User: The target is a RelE/ParE family toxin from a type II toxin-antitoxin system in Duganella, possibly just one domain of it.

Target sequence: MSNPSGTSAKCTIRWSSPAEAAMRKTLDHIFLQDPFAAAMVKKRLTAALDVISLQPNIGTPARTKSPRRFPIPKTGHVIEYRFAGNQVVITRWARHAQVRKL

Starting 94-residue minibinder: SDEEEMAQAIQAILDVLKESGNKKAEKDFEKILKFMAKAKGDKKLTKKYVNELVKLMKKNRGNKQLTDLLYDFFAVIAEVKDWPKVVEKWLKSQ

A model of the two together, with the target as the first chain:
Amino acid sequence: MSNPSGTSAKCTIRWSSPAEAAMRKTLDHIFLQDPFAAAMVKKRLTAALDVISLQPNIGTPARTKSPRRFPIPKTGHVIEYRFAGNQVVITRWARHAQVRKL
Amino acid sequence: SDEEEMAQAIQAILDVLKESGNKKAEKDFEKILKFMAKAKGDKKLTKKYVNELVKLMKKNRGNKQLTDLLYDFFAVIAEVKDWPKVVEKWLKSQ
Repeated sequence: MSNPSGTSAKCTIRWSSPAEAAMRKTLDHIFLQDPFAAAMVKKRLTAALDVISLQPNIGTPARTKSPRRFPIPKTGHVIEYRFAGNQVVITRWARHAQVRKL
Repeated sequence: SDEEEMAQAIQAILDVLKESGNKKAEKDFEKILKFMAKAKGDKKLTKKYVNELVKLMKKNRGNKQLTDLLYDFFAVIAEVKDWPKVVEKWLKSQ
């Protein structure tokens, strides 16, 4: 039988505590204003993590090749992550505008 | 199917609420389901169930498992056609 465990497996996705807290704070804030919008942001985040778990090199590398950045489509947010071995660690959750200073 | 998707979403929330031991939150969610089944497109009743689910979320902010499931529940509500009837069918099957 074809054995998925014998091929390229999904990477494990983990969150640093600060990145998870920031993500949840954002989702909670959106939820209080429009729970359907929060649901859509979470759905797009989940889809982005699924893509990264299968293709961890897909994010744009920094100059030092870590961390990588992945804009979450249609949410105005970006995640940064490190990838080593079979593990992805989400290290930052930010609005796309936060990386642009006035 | 829509019926399976809604049933899975409802049961996941109930299971987490039961595991938490928070019987008031469990009863509150069951009341919200009964109200949702009666909504039938009434705009006033539609705003009420949303407000009640937001209240449930606020009272349970520390429960990450529950908050994730509530986000998913709103996604299911947005995607399931005639969700009030689907919720009603689920309630009758209990």

Where does the binder sit?

Model: Its third and fourth helices face a helical surface running from target E20 to K43. Every structure and outcome here is a computed prediction, with no experiment behind it.

User: Each round tests swaps in the binder against the running best, initially the starting design. What's F74S likely to do to binding?

Model: Likely nothing. F74, on helix 4, lies against target F31, P35 and F36. Serine keeps the last two, while binder Y49 and L53 gain contacts with this patch, perhaps compensating. The starting design stays.

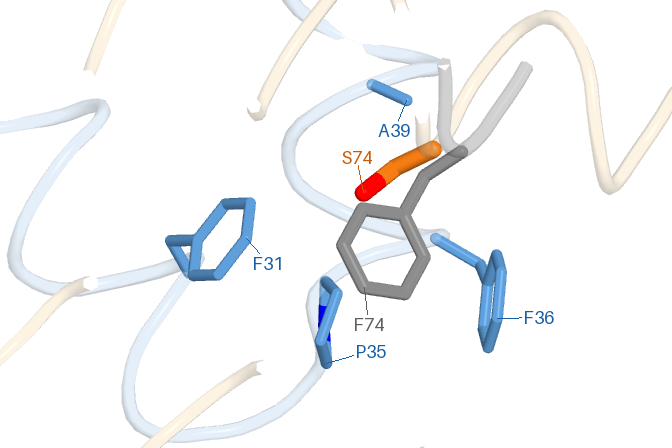
F74S beside target F31, P35 and F36, with the old side chain gray, the new one orange and target residues blue. Each close-up shows one of several predicted models, with close polar atoms joined by dashes; the description keeps to bonds found in a majority of the models.

User: Assess whether A75S damages binding.

Model: It doesn't; predicted binding is stable. Either small residue only grazes target A39 from helix 4, so the hydroxyl seems to add little. A75 stays.

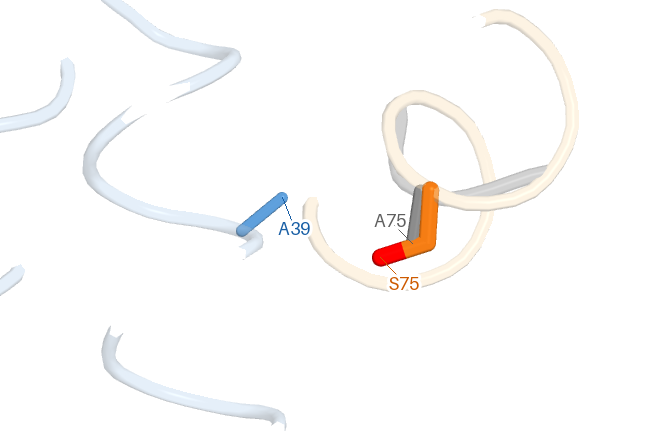
A75S beside target A39.

User: Will K58W let the binder engage the target more strongly?

Model: No, about as strongly, in the model. On helix 3, lysine brushes target L32 and tryptophan rests against it, but binder K64 loses its salt bridge to target E20. These changes may cancel, and K58 stays.

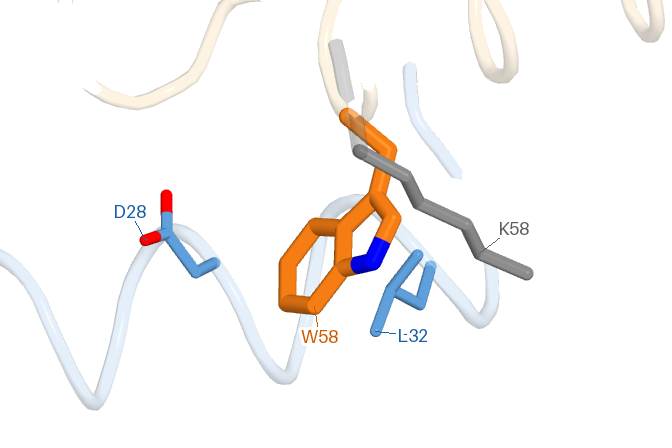
K58W beside target D28 and L32.

User: Does T67I represent an improvement?

Model: No; predicted binding is neither better nor worse. Both side chains hardly reach target R24 from helix 4, so the added hydrophobic bulk probably has little to cover. T67 stays.

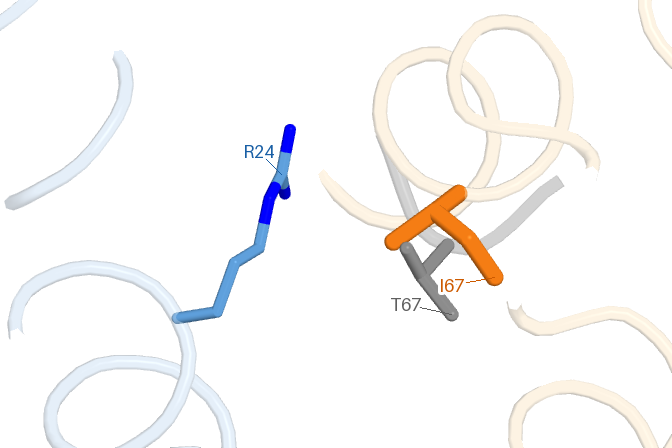
T67I beside target R24.

User: What's Y71F/I77V likely to do?

Model: Likely diminish binding, so neither is kept. Both sit on helix 4. Phenylalanine retains tyrosine's contacts with target L27, F31, A38 and K42, and valine still meets target F36. Those contacts don't explain the drop, and neither swap can be singled out.

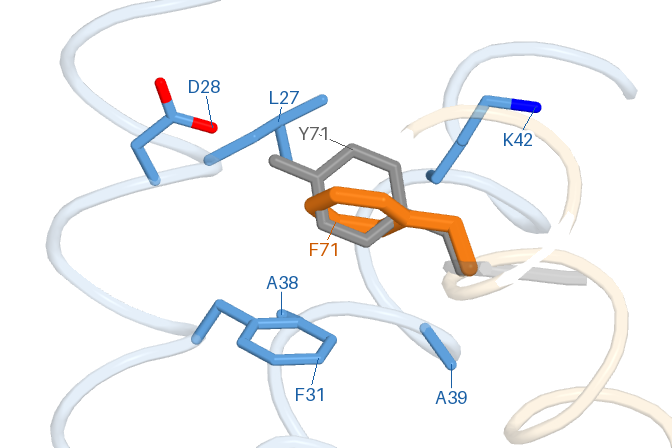
Y71F amid target L27, F31, A38 and K42.

User: Assess whether D68A damages binding.

Model: It does; predicted binding suffers. D68, on helix 4, forms a salt bridge with target R24 and leans on target K42. Alanine loses the bridge and scarcely reaches K42, suggesting that an acid suits the space between these positive charges. D68 stays.

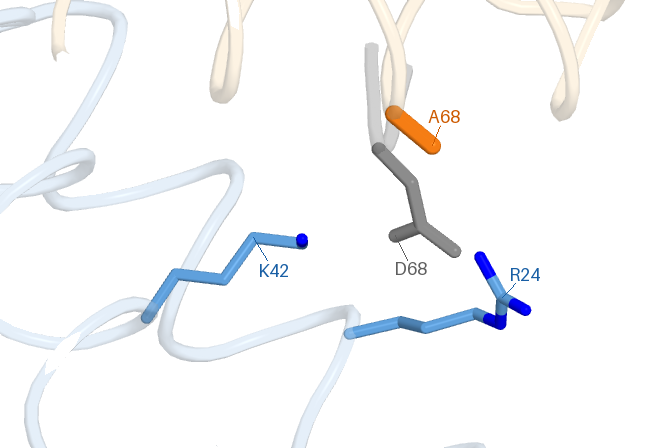
D68A beside target R24 and K42.

User: Will V16A/V50I let the binder engage more strongly?

Model: Yes, more strongly, by prediction, and the pair becomes the running best. Position 16, on helix 1, has no lasting target contact either way. Position 50, on helix 3, meets target F36 before and after. Isoleucine may cover that ring better, but the credit can't be divided.

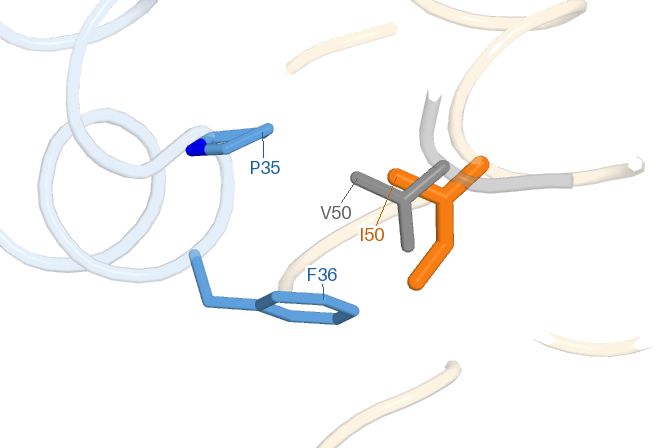
V50I beside target P35 and F36.

User: Does R61F/I77A represent an improvement?

Model: No; modelled binding is neither better nor worse. The loop residue R61 trades a salt bridge with target D28 for phenylalanine packing against D28 and L32, possibly an even exchange. A77 still touches target F36. Neither is carried forward.

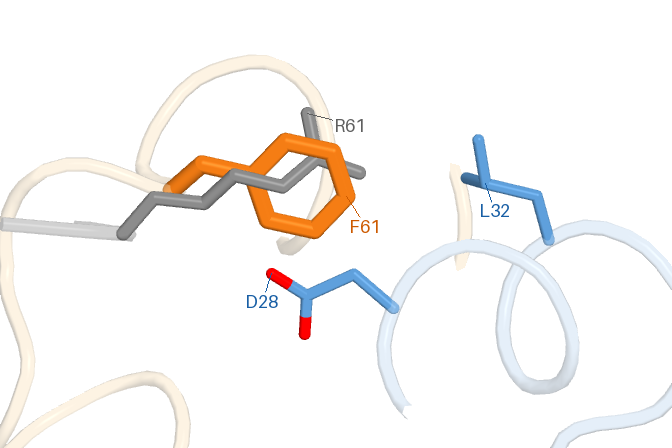
R61F beside target D28 and L32.

User: What's F74Y/I77M likely to do?

Model: Likely diminish binding sharply, so both are dropped. Y74 keeps target F31 and P35 but loses F36, which position 77 still touches as methionine. Since serine is tolerated at 74, a hydroxyl on a bulky ring may fit poorly, though M77 could also be responsible.

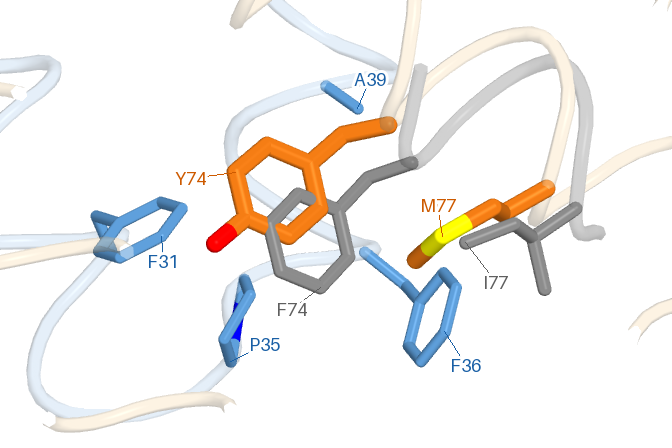
F74Y/I77M beside target F31, P35 and F36.

User: Assess whether K40G/Y71L damages binding.

Model: It doesn't; computed binding is stable. Binder position 40, in a loop, has no regular target contact either way. L71 keeps target A38, A39 and K42, but gives up L27, F31 and a hydrogen bond that tyrosine makes to D28 in this running best. The contacts don't explain the tolerance, and neither swap is kept.

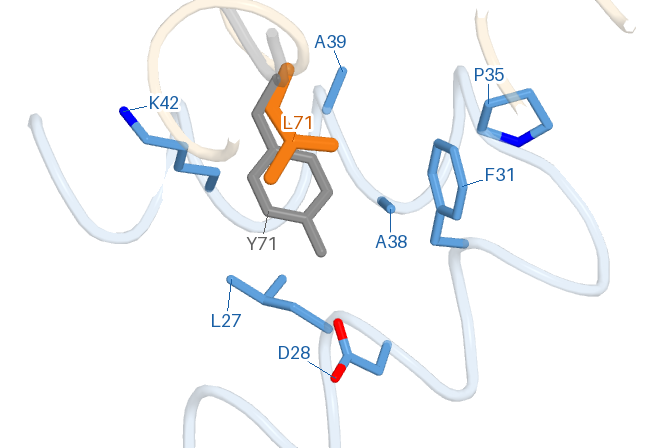
Y71L amid target L27, D28, F31, A38, A39 and K42.

User: Will D68G let the binder engage more strongly?

Model: No, much less strongly, in the prediction. Like alanine, glycine loses the bridge to target R24 and most contact with target K42. Its flexibility may also unsettle helix 4. D68 stays.

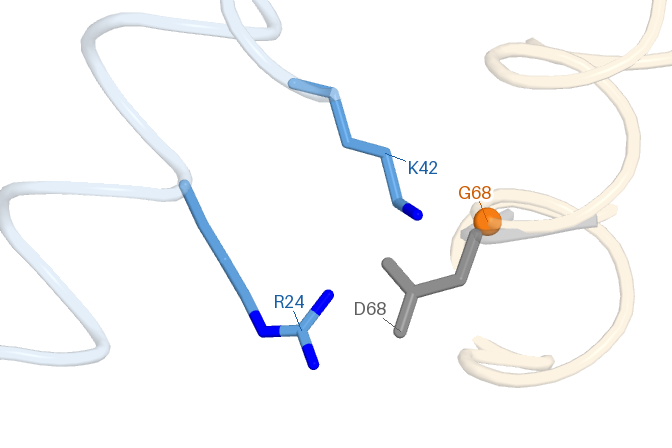
D68G beside target R24 and K42.

User: Does M57Y represent an improvement?

Model: Yes, a predicted improvement, and it joins the running best. From helix 3, methionine touches only target F31. Tyrosine spans target D28, F31 and L32 and hydrogen bonds to D28, while binder Y71 loses its own bond to that residue. A ring with a polar tip seems well matched to hydrophobic residues bordered by an acid.

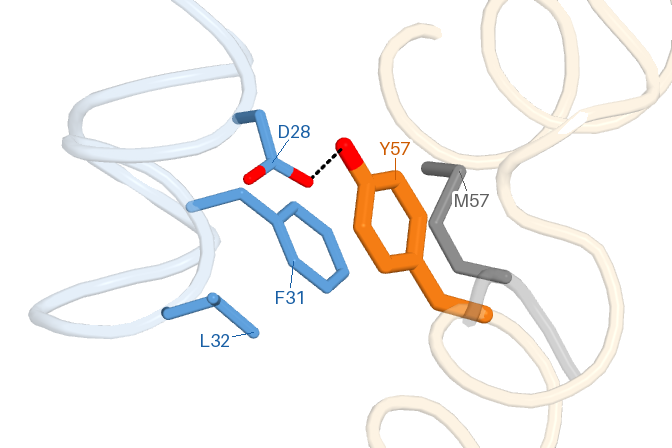
M57Y beside target D28, F31 and L32.

User: What's Y71N likely to do?

Model: Likely diminish binding greatly. Asparagine keeps target F31, A38 and K42 and gains a hydrogen bond to the backbone of A39, but loses L27. A small polar group is probably a poor filler for this largely nonpolar space. Y71 stays.

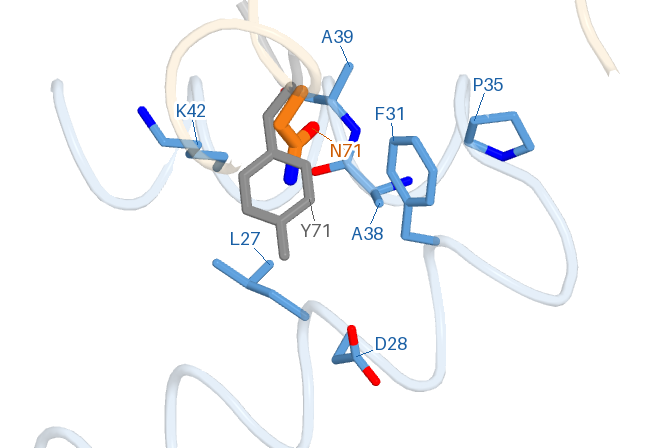
Y71N amid target L27, F31, A38, A39 and K42.

User: Assess whether Y57R damages binding.

Model: It does; modelled binding suffers. Arginine replaces the hydrogen bond to target D28 with a salt bridge and keeps F31, but both it and binder K58 lose contact with target L32. Charge pairing apparently can't replace that coverage, so Y57 stays.

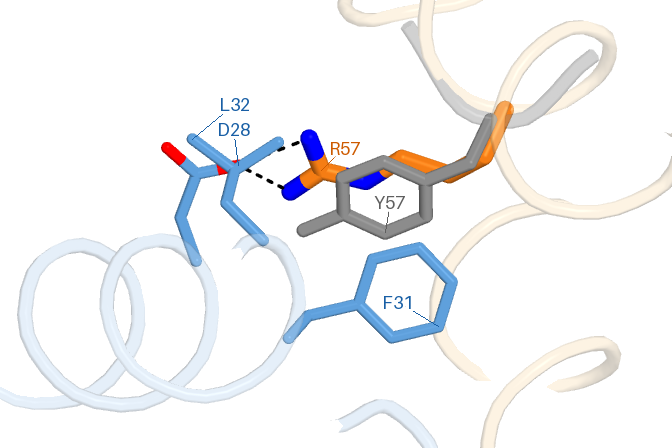
Y57R beside target D28, F31 and L32.

User: Will R61K/Y71L let the binder engage more strongly?

Model: No, less strongly, by prediction, so neither is kept. K61 touches target D28 without arginine's salt bridge, L71 loses target L27, and binder Y57 slips off target L32. Leucine's earlier tolerance hints at a cost from K61, but the background and accompanying swap both differ.

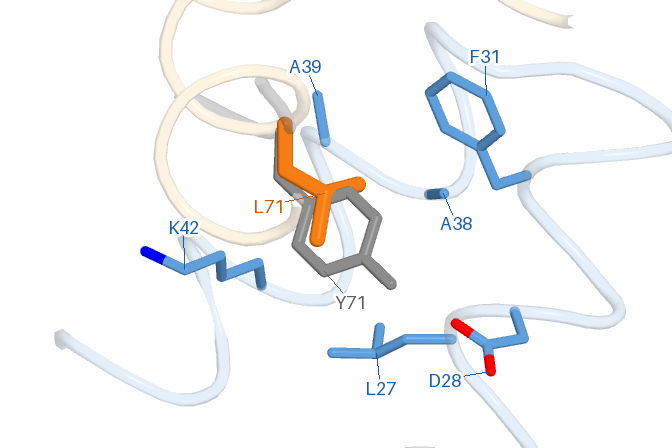
Y71L amid target L27, F31, A38 and K42.

User: Does A75P represent an improvement?

Model: No, a large predicted regression. Proline presses on target A39, which alanine only skims, but binder V54 loses target F31 and binder D68 loses target K42. Lacking a backbone amide hydrogen, proline probably distorts helix 4. A75 stays.

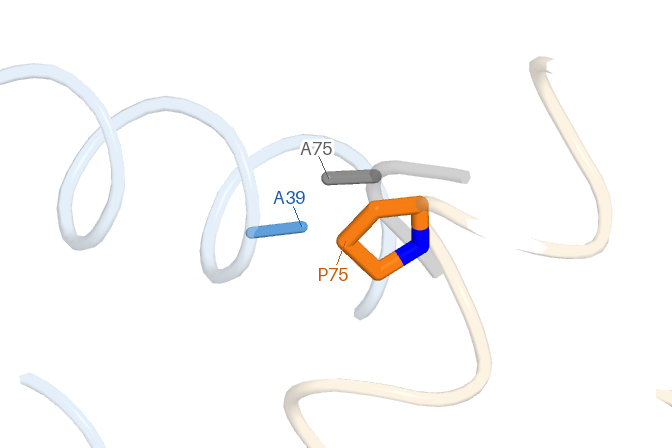
A75P beside target A39.

User: What's A16V/Y57M likely to do?

Model: Likely diminish binding, so neither reversion is kept. Binder position 16 still has no stable target contact, while M57 retains only target F31, surrendering D28 and L32. That fits the earlier gain from tyrosine alone, though V16 may contribute.

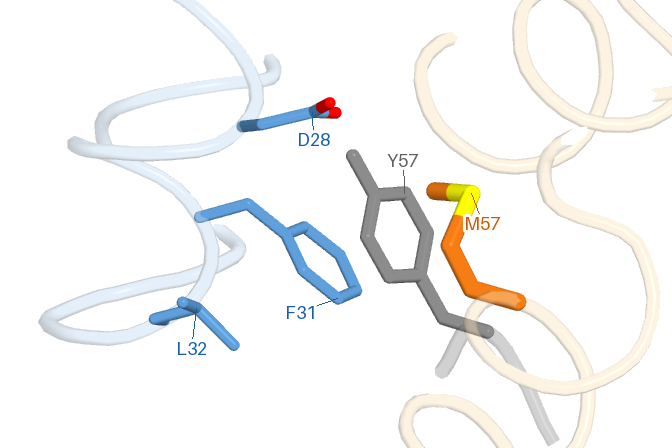
Y57M beside target D28, F31 and L32.

User: Assess whether Y71R/A75S damages binding.

Model: It does; predicted binding suffers badly, and both are dropped. R71 keeps target L27 and F31, loses A38 and K42, and brings a positive charge near target R24. S75 still just brushes target A39. Since A75S alone is neutral in the starting design, arginine is the likelier cause.

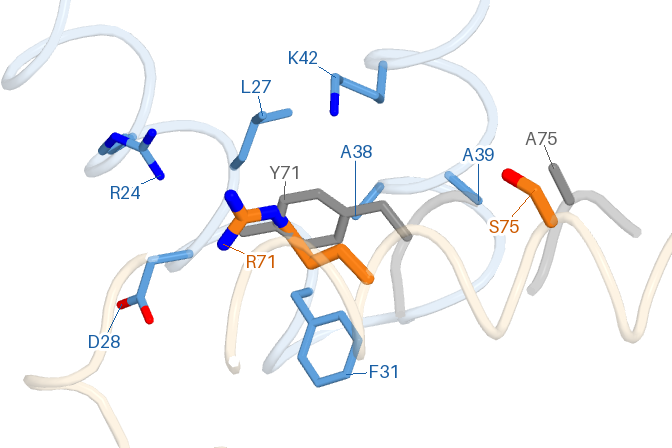
Y71R/A75S near target R24, L27, F31, A38, A39 and K42.

User: Which design comes out best overall?

Model: The one carrying V16A/V50I/M57Y. It is predicted to bind far better than the start, and its interface is modelled with confidence.

Final sequence: SDEEEMAQAIQAILDALKESGNKKAEKDFEKILKFMAKAKGDKKLTKKYINELVKLYKKNRGNKQLTDLLYDFFAVIAEVKDWPKVVEKWLKSQ

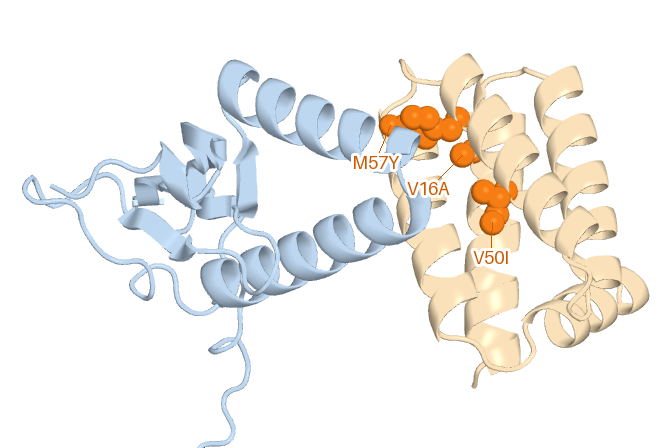
The whole final complex, with the target pale blue, the binder pale orange and side chains that differ from the start as orange spheres.

User: What does this target want from a binder?

Model: The predictions favor a hydrophobic center with matching charges around it. Binder I50, F74, I77 and A78 gather around target F36, while V54, Y57, Y71 and F74 cover target F31. The clearest gain is tyrosine at 57, which also reaches target L32 and hydrogen bonds to target D28. Isoleucine at 50 is favored as a pair with alanine at 16. Position 71 appears to want a large, mostly nonpolar side chain, with tyrosine the safest choice.

Around the center, the predictions favor an acid at binder 68, facing target R24 and K42. Binder R61, K64, D72 and E79 form salt bridges with target D28, E20, K42 and K43 respectively, though their individual worth isn't isolated.

They argue against alanine or glycine at binder 68, proline at 75, arginine at 57, asparagine and probably arginine at 71, and the pairs F74Y/I77M, Y71F/I77V and R61K/Y71L. Extra hydrophobic bulk at 58 or 67 brings no predicted gain.